Shaping a minibinder against a bacterial MPN domain-containing protein

A surface that mixes nonpolar and charged groups asks two things of a binder: it must shield the hydrocarbon from water, and it must leave nearby polar groups with either water or a partner. The site on this bacterial MPN domain-containing protein is such a surface, with helices bearing leucine, valine and basic side chains next to loops bearing aspartate and asparagine.

The target sequence is: MPASNSRDPRVEYLLSGTICKTELPRERLKHLGASALKTEELIAILLRTGTQGENVLHLAERLLRECGGLLGLARMPLTELTRVKGIGEVKAIELQTVFELSRRVNLASSEERPIIKSPADAANLLSEMSVLEQEVMRTVLLDTKNRVLAMPTVYRGSLNTTVIRVAELFREAVRQNCAALIVAHNHPSGDPSPSPEDVAVTGEIVKAGKLLDIDVLDHIVIGAGTKFVSLKERGLGF

The starting binder, 72 residues long with three helices, is: MLDKFPTRGRAFAFYAHLLSEDKQRQVRELLLEAAAVLGTGGEGSEERAKALFQEAFVLFKAWVEEELRARQ

Computed backbone of the complex, before any changes:
């Protein structure tokens, strides 16, 4: 029986008519640990409250169903999340924050860090960028065996080269004793064809890498779906 | 020893673990300063960044060679 202040089903039925206190997701997490909870229960804890006419557990279950399960939810853009009934800007931001933290935890594990052997490997690793609505630039920091150390975001918004942005791009690489890096950004249009600005920025990044003696292995432009372009393979900026 | 690597960055990544955290921090601070100077973009910034990087590498190389000799 649950660890409630009453074990008599008739008392629980008479007091609430639905769910006893020990069956609430937060109480189950506290007593049983997070691994014992269903996915919708964990999401319900994150969402905290339901919406008009719908408790938070039902909202969480519906959110999963409408987004195509946990993976679909994790890939959902912020603007699409806010269109789900009962999910406003605050809840959508909280969900995106959790999935970003999860991605960073996965990368921190040395036993599961992916190895990059080709431009396609880098593009696959960064596939979530294909659905972003604004331009984002990230680096993929690599150790001496081309294992991924981290994938920091350098900036968001239209690409412009500045001396300060170059310094920020290499800062985490220096902190992690990074042997090499790959630069990536997305085109919200879905067309991965590099612009003249993309080529110019690549040249500046490659020049800075030579000055700091850190290998810049490629610049990947992420388009829609699985589309990408390797600027190194096209001889642009390298 | 350190000359075997295609870049000094790869040499740092390979040998940094031989140095104490304090020595690693001193090298990283020079490299971070080099990146910051390069980021200012002013006249002479490339030369100053190269000089800081060279100072970091000289220090790193000396410490790594000392540590390797002590372990023989």

Every structure and effect described here is a computed prediction, unconfirmed by experiment. Each mutant is made from the best design so far, called the parent, and compared with it. All mutations are in the binder, and all residues numbered above 72 belong to the target.

T7H leaves predicted binding about the same. In the parent, the loop residue T7 rests against target D213, whereas histidine finds no lasting partner. The backbones of binder R8 and G9 lose their hydrogen bonds to D213, while R10 gains one to the backbone of target T144 and F14 settles against T144. These changes may offset each other, and the parent is kept.

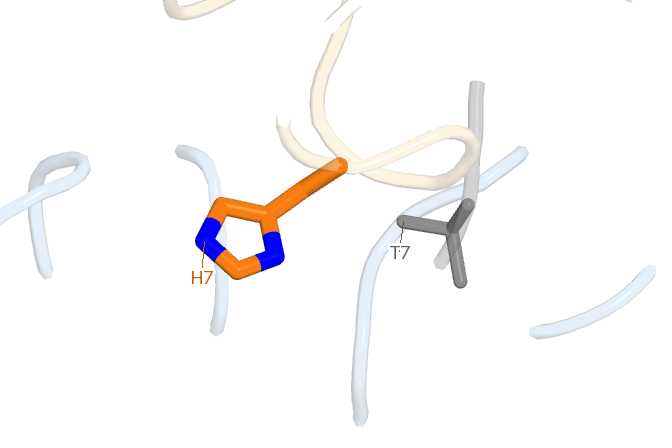
T7H, with the old binder laid onto the new pose, the old side chain gray and the new one orange; target residues, blue in close-ups, are too distant to be drawn here. Only one of the repeated predictions is pictured each time, with dashes for its possible hydrogen bonds; the text counts only contacts that most of the models share.

With G9L+E46Y, predicted binding is weaker. G9, in helix 1, normally makes a backbone-to-backbone hydrogen bond with target D213, and E46, in helix 3, forms a salt bridge with target K207 while touching L211. The mutant cannot be placed reliably on the target. Leucine may crowd the close approach of the backbones, but the two mutations cannot be judged separately, and both are dropped.

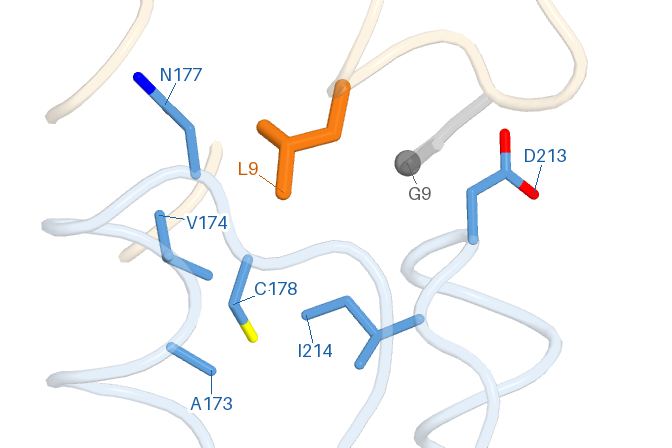
G9L, with target residues including V174, N177, D213 and I214.

E46R also weakens predicted binding and is set aside. It puts a long, positive side chain where glutamate pairs with target K207 and lies against L211. Without a dependable model of the complex, it is unclear whether size, shape or charge is responsible.

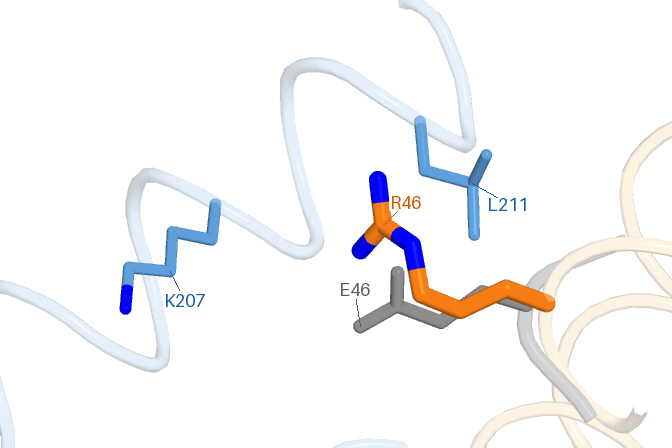
E46R beside target K207 and L211.

Predicted binding is weaker for A16G+L38A, so the parent stays. A16 only grazes target N177, but L38, in helix 2, covers a nonpolar patch formed by target A208, L211 and L212. Alanine would cover less of that patch, and glycine tends to loosen a helix. Either could contribute, though the mutant's placement is too uncertain to tell.

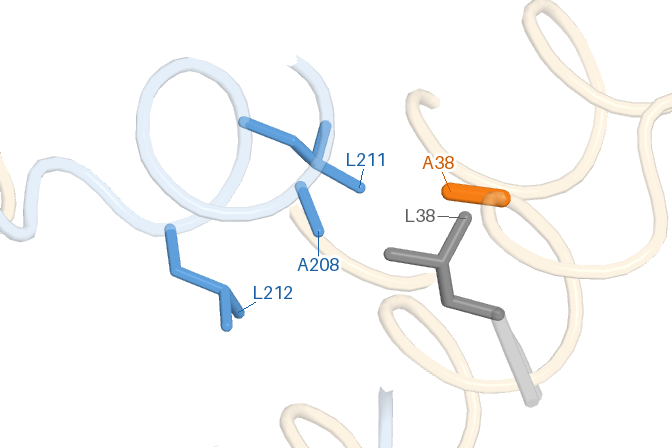
L38A with target A208, L211 and L212.

R10V gives weaker predicted binding and is not kept. The arginine in helix 1 lies against target A179 and makes a salt bridge with D215. No trustworthy pose emerges for the mutant, but a short, uncharged valine presumably cannot replace that interaction.

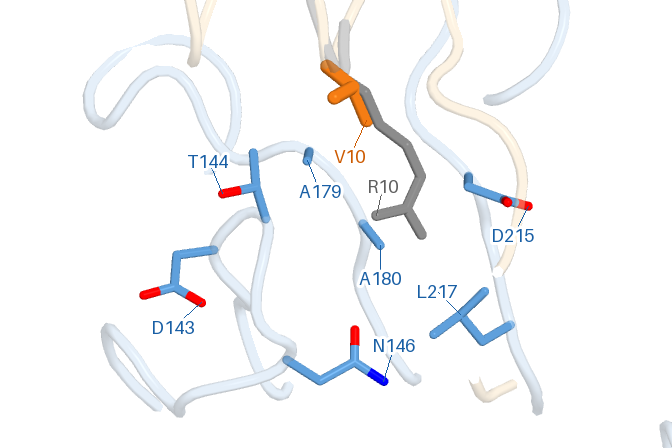
R10V, with target residues including T144, A179 and D215.

For R28V, predicted binding is far weaker, and arginine is retained. R28 extends from helix 2 across target V174 and R175, a reminder that arginine offers packing surface as well as charge. Valine has less reach and is less comfortable in a helix. Both explanations are inferences, since the mutant has no well-defined position on the target.

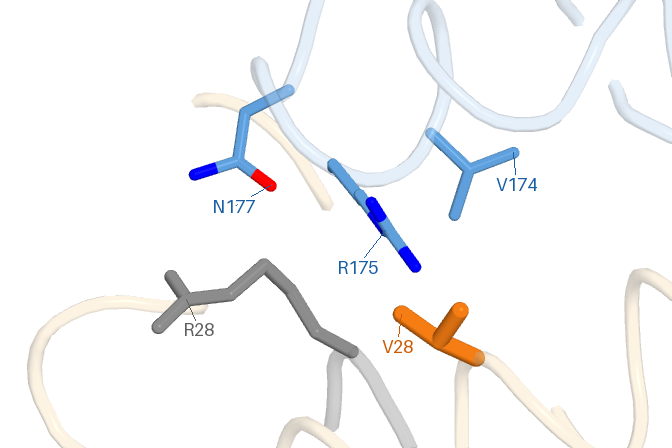
R28V near target V174, R175 and N177.

L32E+F53H makes little difference to predicted binding. Glutamate at 32 gives up leucine's contact with target R171, keeps those with V174 and R175, and adds a salt bridge to R175. Histidine at 53 touches target L212 and D213 as phenylalanine does, and hydrogen bonds to the L212 backbone. Meanwhile D213 loses its contact with binder T7 and its hydrogen bond with the R8 backbone. New polar interactions must repay the cost of shedding water, which may help explain the lack of gain. Neither mutation is adopted.

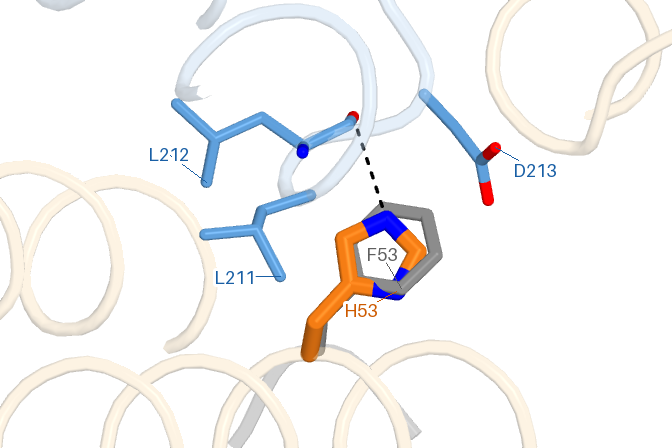
F53H with target L211, L212 and D213.

Predicted binding is essentially unchanged by R28K+E46K, and the parent stands. K28 preserves the packing against target V174 and R175 and adds a hydrogen bond to the R175 backbone, consistent with a preference for a long side chain here. K46 still touches target L211 but has no salt bridge with K207. That bridge thus seems dispensable, at least in this pairing, and its loss is not an adequate explanation for E46R.

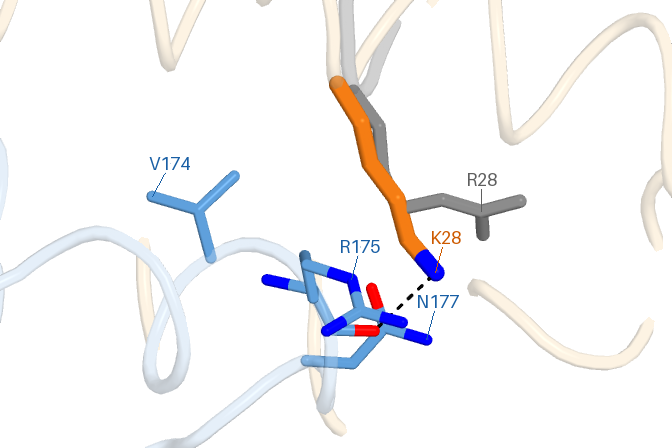
R28K near target V174, R175 and N177.

A35V makes predicted binding far stronger, and this mutant becomes the parent. Alanine at this helix 2 position touches only target L212, whereas valine reaches A167 as well. Its added methyl groups probably fill a small nonpolar gap between the two. Helix 1 also gains contacts: the F12 backbone hydrogen bonds to target N177, and F14 meets T144. A better local fit may therefore help seat the binder as a whole.

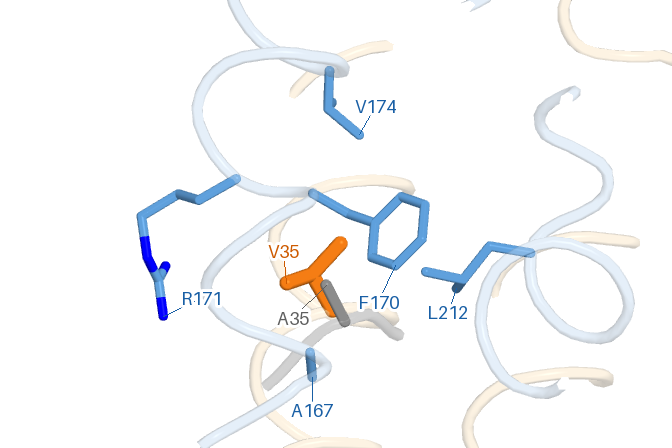
A35V among target A167, F170, R171, V174 and L212.

In R8H+F12I, predicted binding matches that of the new parent fairly closely. H8 exchanges arginine's salt bridge with target D213 for a hydrogen bond, keeping the packing and the backbone hydrogen bond. I12 leans on target N177 in place of the backbone hydrogen bond made by F12. These look like even trades, and neither is carried forward.

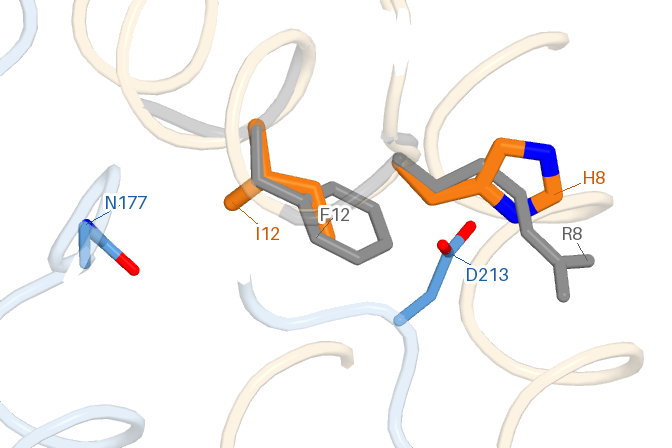
R8H+F12I with target N177 and D213.

F14A+A16S strengthens predicted binding, and both mutations join the parent. Removing the ring at 14 leaves only a faint contact with target T144. At 16, where alanine merely brushes target N177, serine forms a hydrogen bond with it. A small hydroxyl group suits this polar neighbor and is a plausible source of the gain, although neither mutation is tested alone.

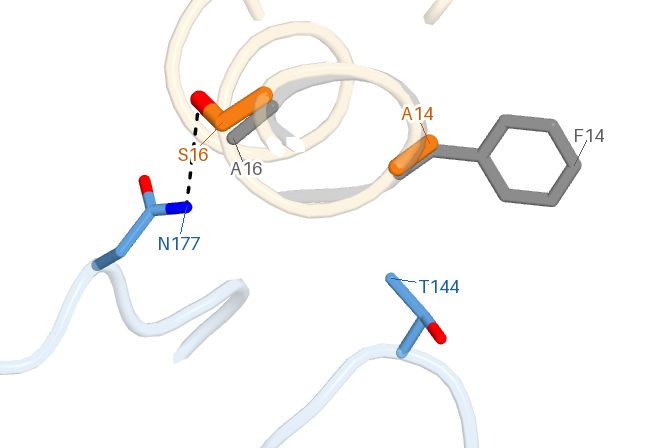
F14A+A16S with target T144 and N177.

Predicted binding becomes far weaker with R10E+G39P, which is discarded. Glutamate at 10 replaces the salt bridge to target D215 with a close approach of two negative charges. Proline at 39 presses against target A167, which glycine hardly reaches, but it may distort helix 2, and neighboring L38 loses its own contact with A167. The hydrogen bonds from F12 and S16 to target N177 also disappear. Repulsion and backbone strain could both contribute.

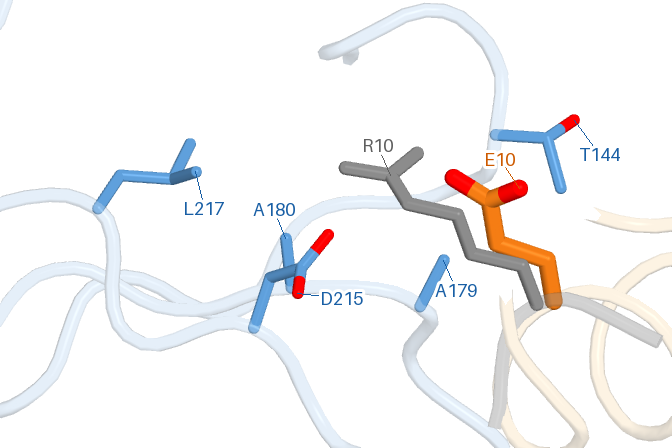
R10E, with target residues including A179, D215 and L217.

R8K+G9A has no appreciable effect on predicted binding and is not adopted. Lysine reproduces arginine's interactions with target D213, salt bridge included. Alanine keeps the backbone hydrogen bond to D213 and touches target I214, as binder F53 now does too. Position 9 apparently has room for a methyl group, but the extra contacts bring no net benefit.

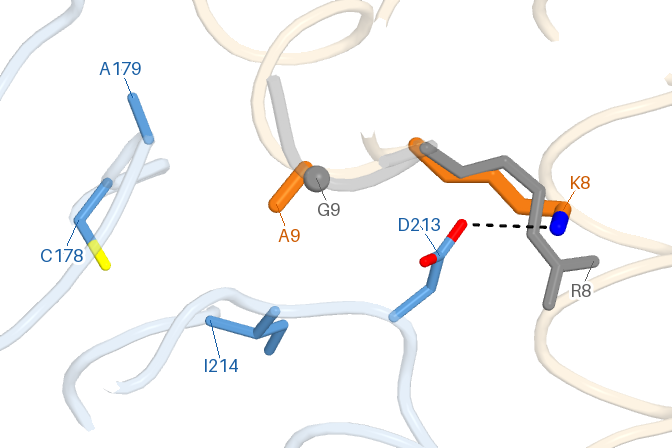
R8K+G9A with target C178, A179, D213 and I214.

With R10K+R28P, predicted binding is far weaker, and the parent is kept. K10 retains the salt bridge to target D215 but leaves A179, while P28 touches V174 as well as the R175 that arginine contacts in this parent. The whole binder shifts. A13, L31 and F53 pick up contacts with target N177, L212 and L211, respectively, but R8 no longer packs against D213, and the backbone hydrogen bonds from G9 to D213 and F12 to N177 are lost. Proline lacks the amide hydrogen that a helix needs and is a likely cause, though R10K may share responsibility.

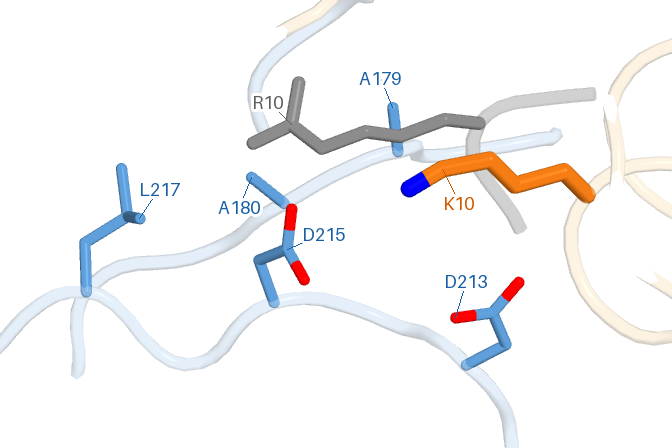
R10K, with target residues including A179, D213 and D215.

R8K+F53I yields stronger predicted binding and becomes the parent. K8 again preserves the interactions with target D213, and isoleucine takes over phenylalanine's contact with L212. Binder L32 loses touch with target R171, and V35 with A167, so the contacts do not explain the gain. The neutral result of R8K+G9A points tentatively toward F53I, but that mutation is never tested alone.

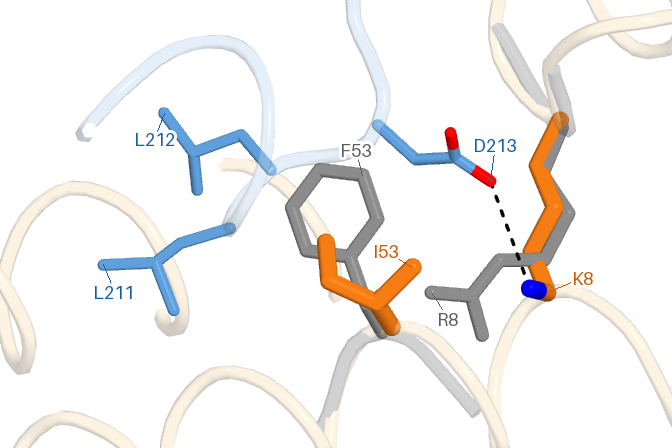
R8K+F53I with target L211, L212 and D213.

V35F leaves predicted binding far weaker and is rejected. Where the parent's valine touches target L212, phenylalanine also reaches A167, F170, V174 and I214. Binder R28 gains a contact with V174, but L38 loses A167. The ring is probably too large for a space that suits valine, so its many contacts may reflect crowding.

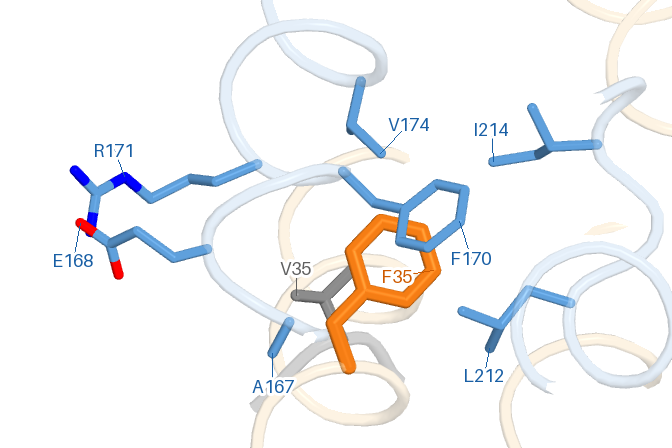
V35F, with target residues including A167, F170, V174, L212 and I214.

The best design is therefore R8K+F14A+A16S+A35V+F53I, whose predicted binding is far stronger than that of the starting binder and whose interface is modelled with confidence.

Its sequence is: MLDKFPTKGRAFAAYSHLLSEDKQRQVRELLLEAVAVLGTGGEGSEERAKALIQEAFVLFKAWVEEELRARQ

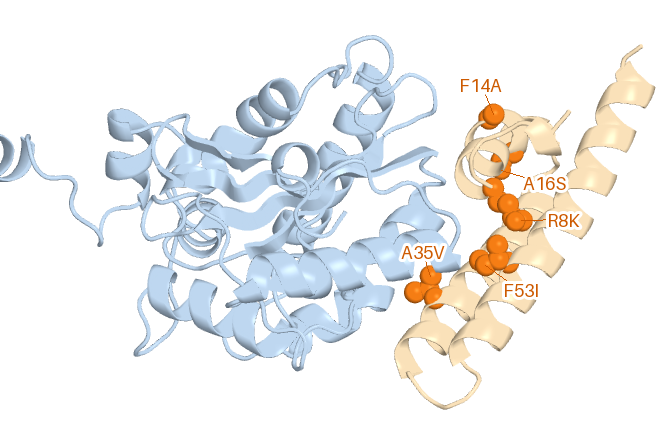
The whole final complex, with the target pale blue, the binder pale orange and the side chains that differ from the start as orange spheres.

Against the target's helices, the predictions favor nonpolar side chains of carefully matched size. The clearest case is binder position 35, where valine beside target L212 does far better than either alanine or phenylalanine. Around it, L38 covers target A167, A208, L211 and L212, I53 meets L212, and L31 and L32 lie against V174. Position 28 favors a long side chain, arginine or probably lysine, along target R175.

Along the target's loops, the predictions favor polar partners on helix 1: lysine or arginine at 8 for D213, with histidine tolerated, glycine or alanine at 9 where the backbones meet, and arginine at 10 for D215. Serine at 16, facing target N177, is favored in combination with alanine at 14. The predictions argue against valine at 10 or 28, phenylalanine at 35 and arginine at 46. Less directly, through paired mutations, they also disfavor bulk at 9, a negative charge at 10, a shortened side chain at 38 and proline in helix 2.